Researcher: The target is a putative Se/S carrier protein-like domain-containing protein from Oscillospiraceae, possibly just one domain of it.

Target sequence: MDCCVIVFSSTHSAMRAEKHLTGRFPVTVMPTPRAVSASCGISLRFPPGDAAGVRAAMEELPGERGCWEIYRLAPDGKADPIVPA

Starting antibody Fv: VH: EVQLVESGAEVKKPGASVKVSCKASGYTFTGYDMHWVRQAPGQRLEWMGWIRPETGYTKYSQKFQDRVTITRDTSASTAYMELSSLRSEDTAIYYCARDFHPLGITEEVLNQPPIEYWGQGTLVTVSS VL: QSALTQPASVSGSPGQSITISCTGTSSDGINMEMVSWFQQHPGKAPKLMLYDVSKRASGVSSRFSGSKSGNTASLTISGLQAEDEADYYCSSYVLGGTYVFGGGTKLTVL

Predicted complex (target, then binder):
């Protein structure tokens, strides 16, 4: 219900991200939410409390800048990009 | 120089277990994931699982998940694969192989070649 | 683990080009975006030739190239040489954190 998702510009980027985050954060593969406009139909869901850590881990992947975005999914179905603090 | 040295050949009876070791050198052991892959005589390569040595996290092939346990000893830079309830069809060469580490740093992240360095293989023979 | 299909064998003469195919299915979580190719000579461990479909591993001849179209990845060896005679395996990362190998292709150089 209340969660964060990472959306991707390509399936390759989604697969790299899953490999990178697995075992460090409780990420789960899911279909990209309809509320989010993205090129890739594959997304990763994770708890909102992990957002800062997940973003930091994603920023460690060189060559992936601009290929992913993190959104928070509200209980009402709205999706908002997460803005760094 | 990256090296992966596996333990010596084993002969086992059906129903026993085997534990193969893979000692790593020439790199930071906790910085790279380790795979186990087997190959029966004249047969294809089969992926068994991987371990992230930093955390001990493992992922297993569905085929082997009920019988395989992959572990490591970070102080010895060594990964282990244990296969239980052995059958004759488990006769194979068992390889360890190093993968790209997701938190790899600097220039090595730019090359990111998966499953590049392999051990020499350990023959496990299961016979009555 | 047989979700990647390769031909059992291919053959060619010295100097020719040959192509080995590797076909997956999206229903098995195999999207052919992270495909690697391995060469294996008898009695030896596999050697990584290509990764991420088309990137050559360090020290691999430019005679080895890779591509994909749809759910089929291809390894092409140009200027075929006797030492290219070996078994060739494709592999892929599978969403959910697992890996799979193809059944292997025996290349014979005649």

How does it sit?

Modeller: All structures and binding changes here are computed, not measured in the lab. Numbering is sequential along each chain; HC and LC mark the antibody's residues, and the rest are the target's.

The Fv sits over the target's helix from T11 to T22 and the loop after it. LC M34, Y93 and L95 surround M15, while LC Y93 and G96 hydrogen-bond to E18. HC D99 forms a salt bridge with K19, HC P102 meets H20, and HC W50, R52 and Y57 gather around T22.

Researcher: The first trial swaps HC I115->E and LC M34->Y. Is complex formation favoured or disfavoured?

Modeller: Strongly disfavoured, in the prediction. LC M34 rests against M15, HC I115 has no stable target contact, and the variant cannot be placed reliably. A rigid tyrosine may crowd the helix, or the new charge may disturb the HC loop. The start remains the incumbent, the best design so far.

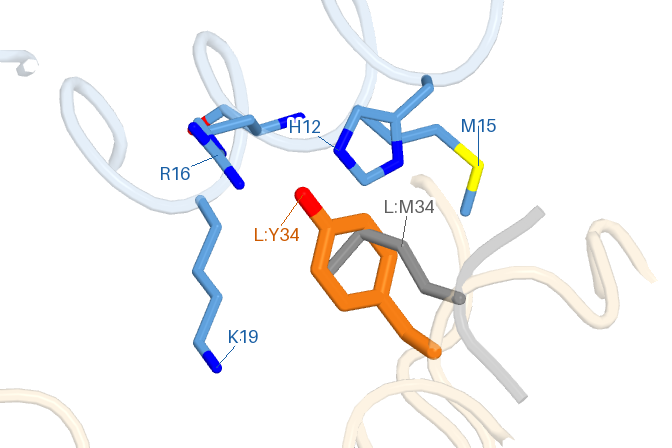
LC M34->Y near target H12, M15, R16 and K19, with the old side chain gray, the new one orange and the target's residues blue. Throughout, dashed lines are the polar contacts of just the one model drawn; a bond that most other predictions lack is treated as absent in the text.

Researcher: Does a variant with HC D99->H and F100->Y gain or lose affinity?

Modeller: It is predicted to lose a great deal, with no dependable pose. HC F100 only grazes K19, but HC D99 pairs with its positive charge. Histidine cannot supply that negative partner, a plausible cause.

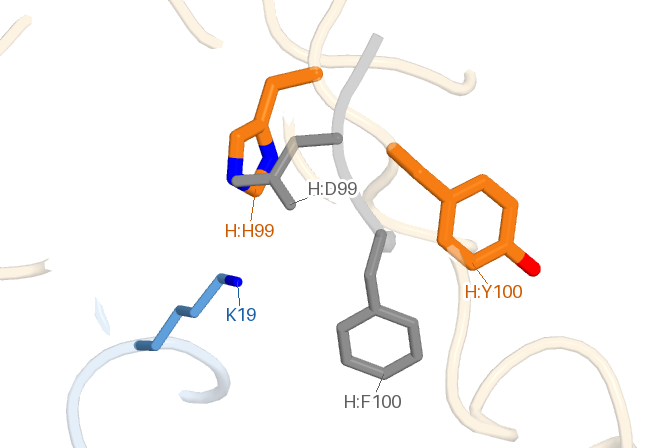
HC D99->H and F100->Y beside target K19.

Researcher: Is the effect of LC G96->A with G97->E positive, negative or null?

Modeller: Strongly negative, as modelled, and the pose becomes uncertain. The LC G96 backbone hydrogen-bonds to E18, which LC G97 brushes. A new glutamate could repel E18, and losing both glycines could strain the loop.

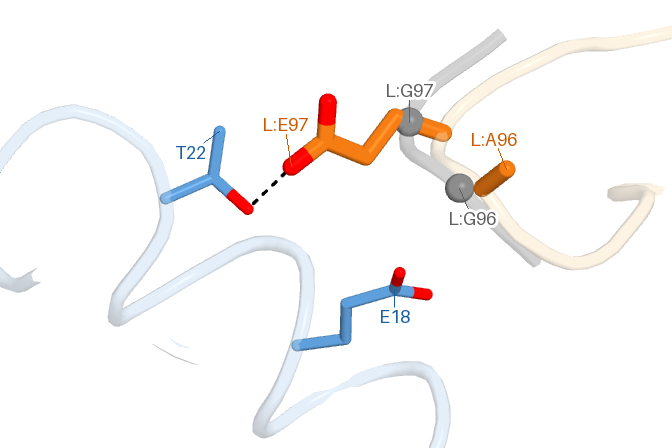
LC G96->A and G97->E near target E18 and T22.

Researcher: Would HC Y57->W with D99->W hurt how the binder sticks?

Modeller: Yes, it's predicted to hurt badly, leaving no trustworthy pose. HC Y57 lies against T22 and G23, where tryptophan may be too large, and the acid facing K19 is again removed.

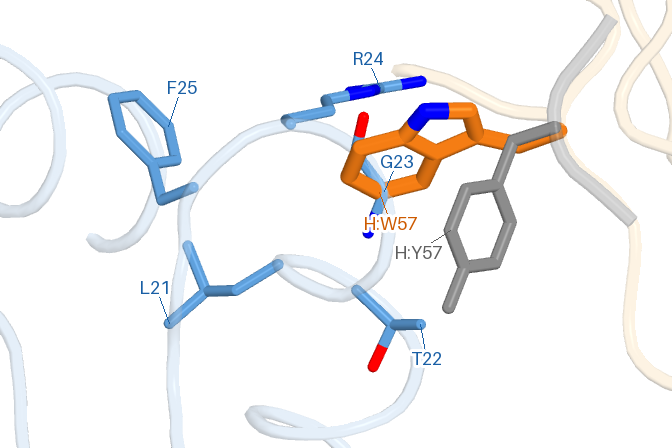
HC Y57->W near target L21 to F25, with the variant laid onto the earlier pose.

Researcher: Is HC Y57->R with LC M34->L an upgrade?

Modeller: Yes, a predicted upgrade, and the new incumbent. HC R57 hydrogen-bonds to the T22 backbone and lies along G23 and R24; arginine's long, polar-tipped side chain seems suited to this loop. LC L34 keeps the M15 contact and adds R16. HC T55 gains a bond to the G23 backbone, HC R52 trades its T22 backbone bond for one to H20, and LC Y99 loses its bond to K19. Either swap could be responsible.

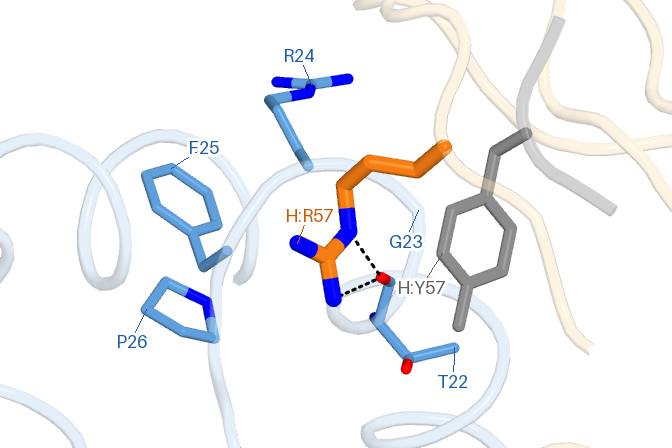
HC Y57->R beside target T22 to P26.

Researcher: Does HC P102->L with L110->E hurt binding?

Modeller: No, it is expected to help, and this becomes the incumbent. HC L102 keeps proline's contact with H20 and reaches the hydrophobic L61. HC E110 gives up leucine's contacts with L61 and P62. Perhaps position 102 covers that patch better while glutamate tolerates solvent.

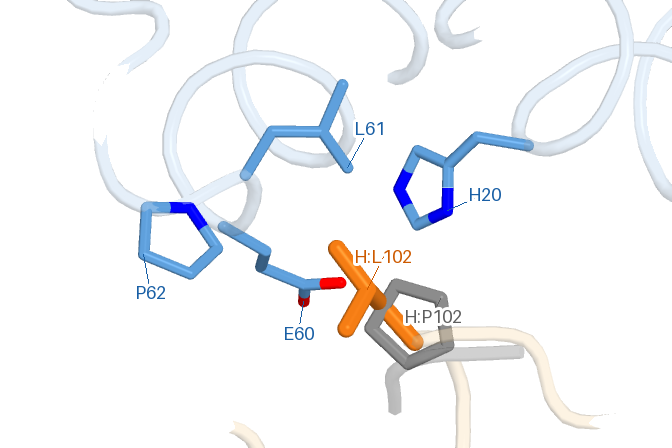
HC P102->L near target H20, E60, L61 and P62.

Researcher: Do LC L34->K and Y99->H favour or disfavour the complex?

Modeller: They heavily disfavour it in the prediction, which finds no convincing pose. LC L34 sits against M15 and R16, so lysine would put a positive charge beside another. LC Y99 only skims K19, though it may support neighbouring loops.

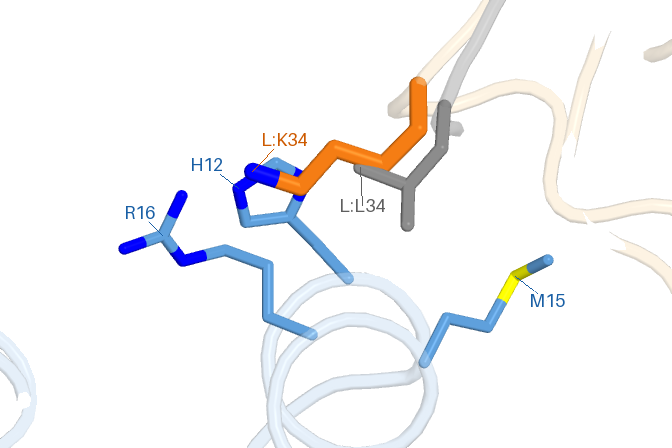
LC L34->K near target H12, M15 and R16, with the variant laid onto the earlier pose.

Researcher: Tell me whether HC R57->Y with LC L34->F gains or loses affinity.

Modeller: It loses a lot of predicted affinity. Tyrosine still touches T22 and G23, but lacks arginine's backbone bond and R24 contact, and HC R52 switches back from H20 to T22. LC F34 adds H12 to M15 and R16, so touching more residues does not guarantee a better fit.

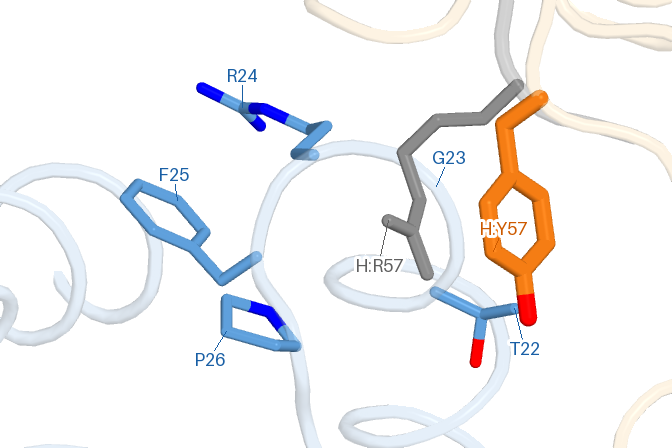
HC R57->Y beside target T22 to P26.

Researcher: What is the effect of HC R57->L with LC Y93->R?

Modeller: Sharply negative by prediction, with no settled pose. Leucine cannot make arginine's bond to T22. LC Y93 lies against M15, E18 and K19 and hydrogen-bonds to E18 and the K19 backbone; arginine there loses the ring and may repel K19.

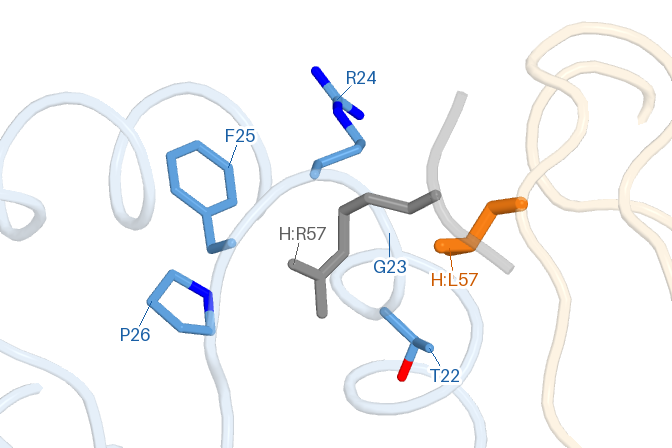
HC R57->L beside target T22 to P26.

Researcher: Would HC L103->Y with LC Y93->R hurt?

Modeller: Yes, it's predicted to hurt severely, and the placement is unreliable. HC L103 nestles against H20, R24 and A57, where tyrosine may not fit. Sharing LC Y93->R with the previous trial makes that swap a suspect, though it is never tested alone.

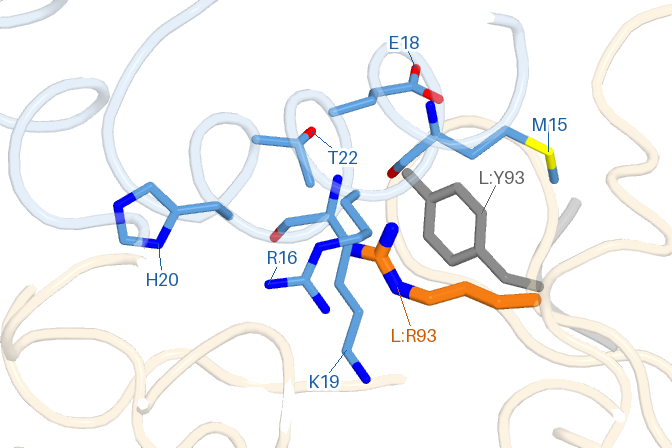
LC Y93->R near target M15, R16, E18, K19, H20 and T22, with the variant laid onto the earlier pose.

Researcher: Is HC R57->M with LC L95->A an upgrade?

Modeller: No, a steep predicted downgrade, without a credible pose. Methionine has length but lacks arginine's hydrogen-bond donors. LC L95 covers the hydrophobic patch of M15, V29 and I42, which alanine is probably too short to fill.

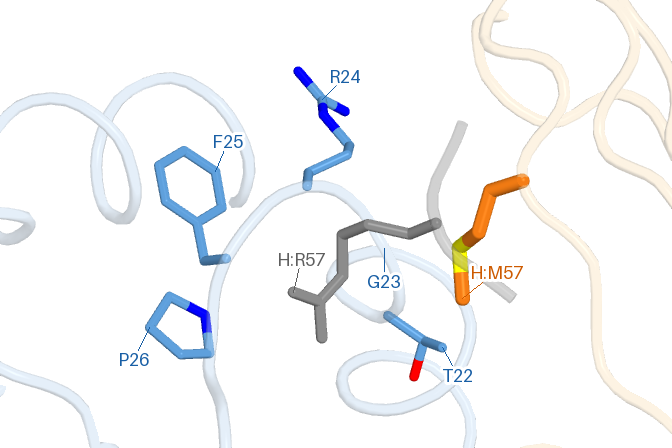
HC R57->M beside target T22 to P26.

Researcher: Does HC F100->V with LC G96->A hurt binding?

Modeller: Yes, predicted binding falls sharply. Yet HC V100 still grazes K19 and LC A96 keeps the backbone bond to E18, so their own contacts don't explain it. The effect may be indirect: HC W50 loses T22 and G23, and HC R52 exchanges its K19 backbone bond for one to T22.

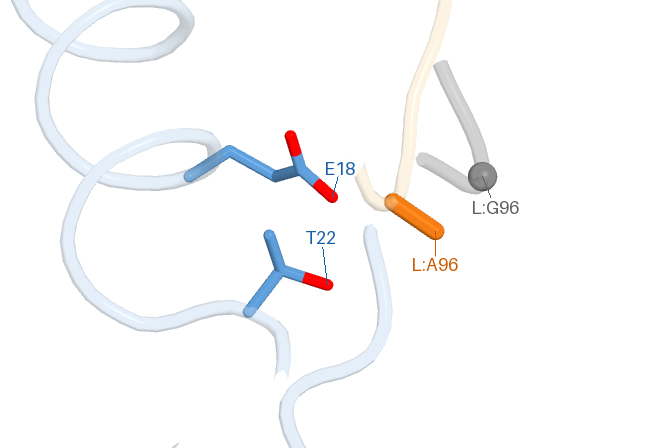
LC G96->A near target E18 and T22, with the old binder laid onto the new pose.

Researcher: Is complex formation favoured by HC R57->Y with L102->P?

Modeller: It is disfavoured, as computed. Restoring these starting residues removes position 57's bond to T22 and contact with R24, and position 102's contact with L61. HC T55 also loses its G23 bond. That suggests at least one of the replaced side chains contributes.

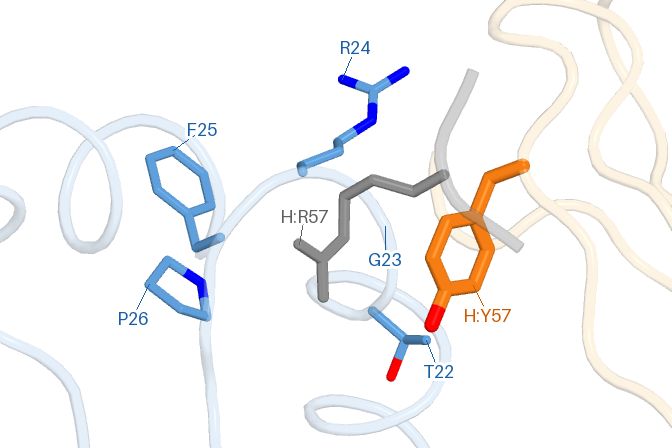
HC R57->Y beside target T22 to P26.

Researcher: Does the HC F100->L and P114->G variant gain or lose affinity?

Modeller: It gains predicted affinity and becomes the incumbent. Both old residues brush K19, and neither new one holds a target contact. However, HC D33 gains a salt bridge to K19 and HC K59 meets T22. A smaller side chain and a freer backbone may let the loop resettle. This comes despite HC L102 leaving H20 and L61, HC L103 leaving H20, and HC R52 nearing the like charge of K19.

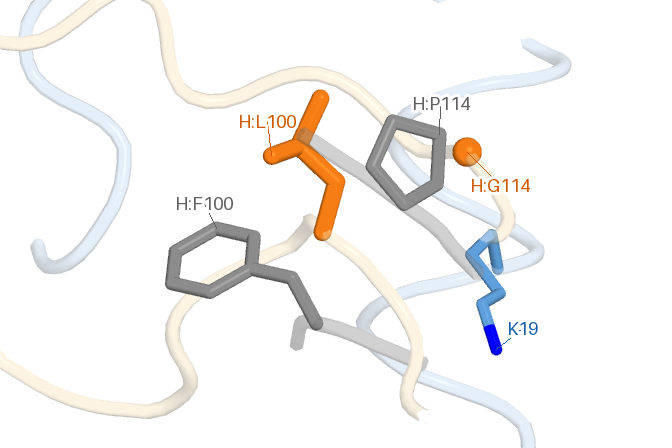
HC F100->L and P114->G near target K19.

Researcher: Are LC V94->I and L95->F together positive, negative or null?

Modeller: About null in the prediction, so the incumbent stays. LC I94, like valine, only skims E18. LC F95 keeps M15, V29 and I42 and adds T11 and A14. The patch seems to accept a larger hydrophobic group without rewarding it.

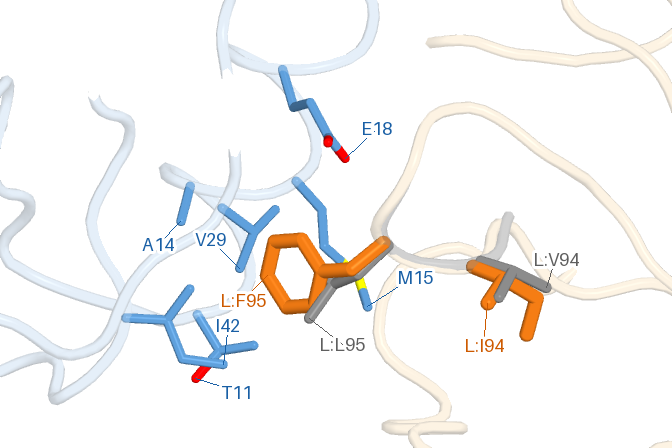
LC V94->I and L95->F near target T11, A14, M15, E18, V29 and I42.

Researcher: Would LC D52->L with Y93->M hurt how it sticks?

Modeller: Yes, it's predicted to hurt greatly. LC L52 loses aspartate's hydrogen bond to H12. LC M93 still touches M15, E18 and K19 but loses tyrosine's hydrogen bonds. The pose shifts, taking LC E33 off T11 and H12. Nonpolar contact seems a poor substitute for these polar links.

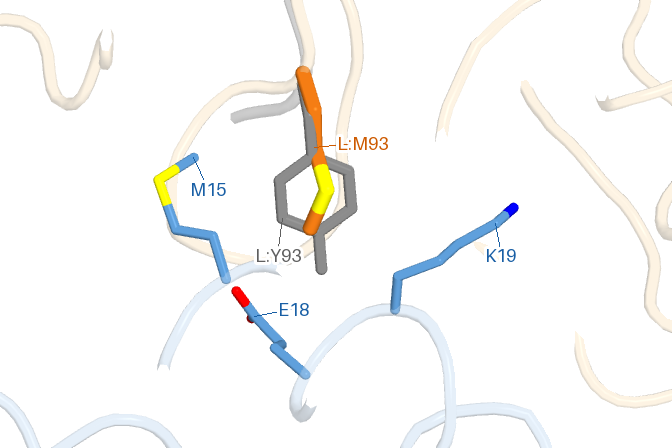
LC Y93->M beside target M15, E18 and K19.

Researcher: Is HC D33->F with T55->M an upgrade?

Modeller: No, a predicted downgrade. HC F33 trades the K19 salt bridge for contact with T22, while HC M55 loses threonine's bond to the G23 backbone and its contact with R24. The binder shifts, and either lost polar link could contribute.

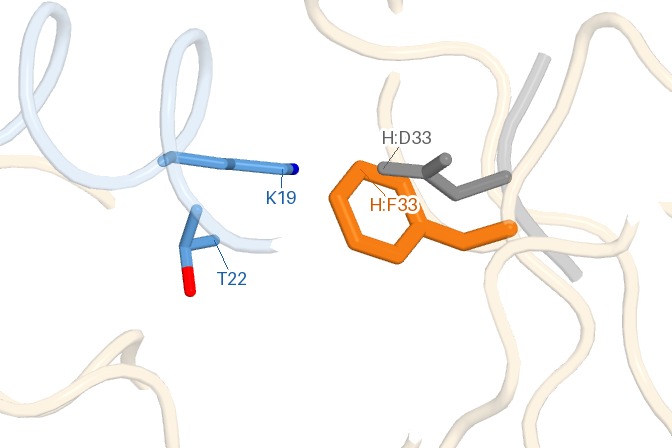
HC D33->F near target K19 and T22.

Researcher: Does HC N111->H with LC V94->T hurt binding?

Modeller: Yes, substantially in the prediction, and no reliable pose emerges. HC N111 bonds to R16 through backbone, and LC V94 hardly meets E18, so side-chain contacts offer little explanation. Loop shape may be disturbed.

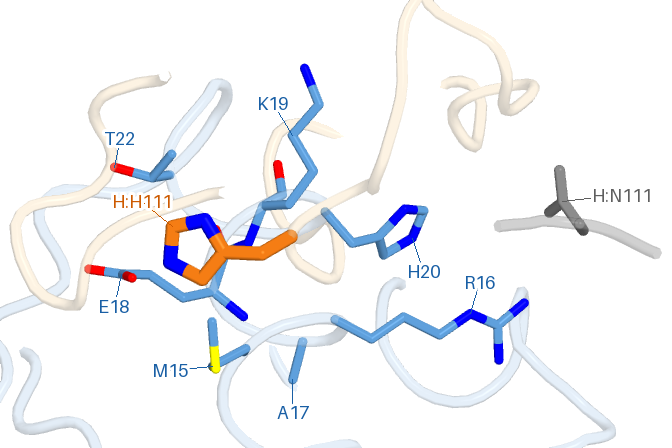
HC N111->H near target M15 to H20 and T22, with the variant laid onto the earlier pose.

Researcher: Which design is best overall?

Modeller: The one carrying HC Y57->R, F100->L, P102->L, L110->E and P114->G, plus LC M34->L. Its predicted binding is far better than the start's, with a confidently modelled interface.

Final sequence: VH: EVQLVESGAEVKKPGASVKVSCKASGYTFTGYDMHWVRQAPGQRLEWMGWIRPETGRTKYSQKFQDRVTITRDTSASTAYMELSSLRSEDTAIYYCARDLHLLGITEEVENQPGIEYWGQGTLVTVSS VL: QSALTQPASVSGSPGQSITISCTGTSSDGINMELVSWFQQHPGKAPKLMLYDVSKRASGVSSRFSGSKSGNTASLTISGLQAEDEADYYCSSYVLGGTYVFGGGTKLTVL

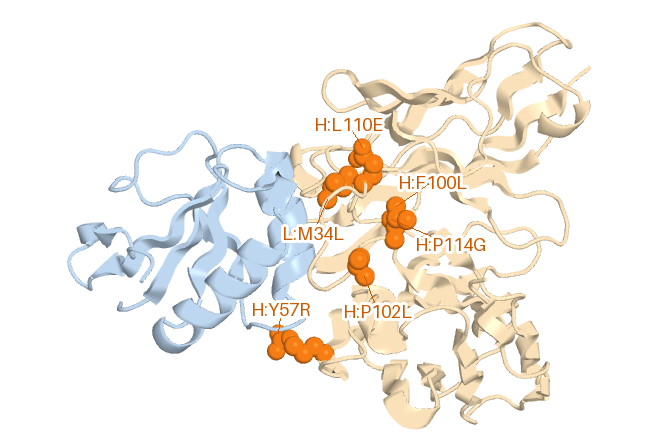
The final complex, with the target pale blue, the binder pale orange and side chains that differ from the start as orange spheres.

Researcher: What does this target want from a binder?

Modeller: Since the swaps come in pairs, individual preferences are inferences. The predictions favour acids at HC 33 and 99 facing K19, and hydrogen-bonding side chains along the backbone from K19 to G23: arginines at HC 52 and 57 and threonine at HC 55, with HC W50 packed alongside. In the long HC loop, they favour leucine at 100 with glycine at 114, and keeping H101, N111 and Q112, which bond to H20 or R16.

Around M15, they favour leucine at LC 34 and leucine or phenylalanine at LC 95. They also favour LC Y93 and G96 bonding to E18, and LC D52 bonding to H12.

They argue against aromatics or lysine at LC 34, alanine at LC 95, new charges beside like charges on the helix, and trading the polar anchors for hydrophobic bulk.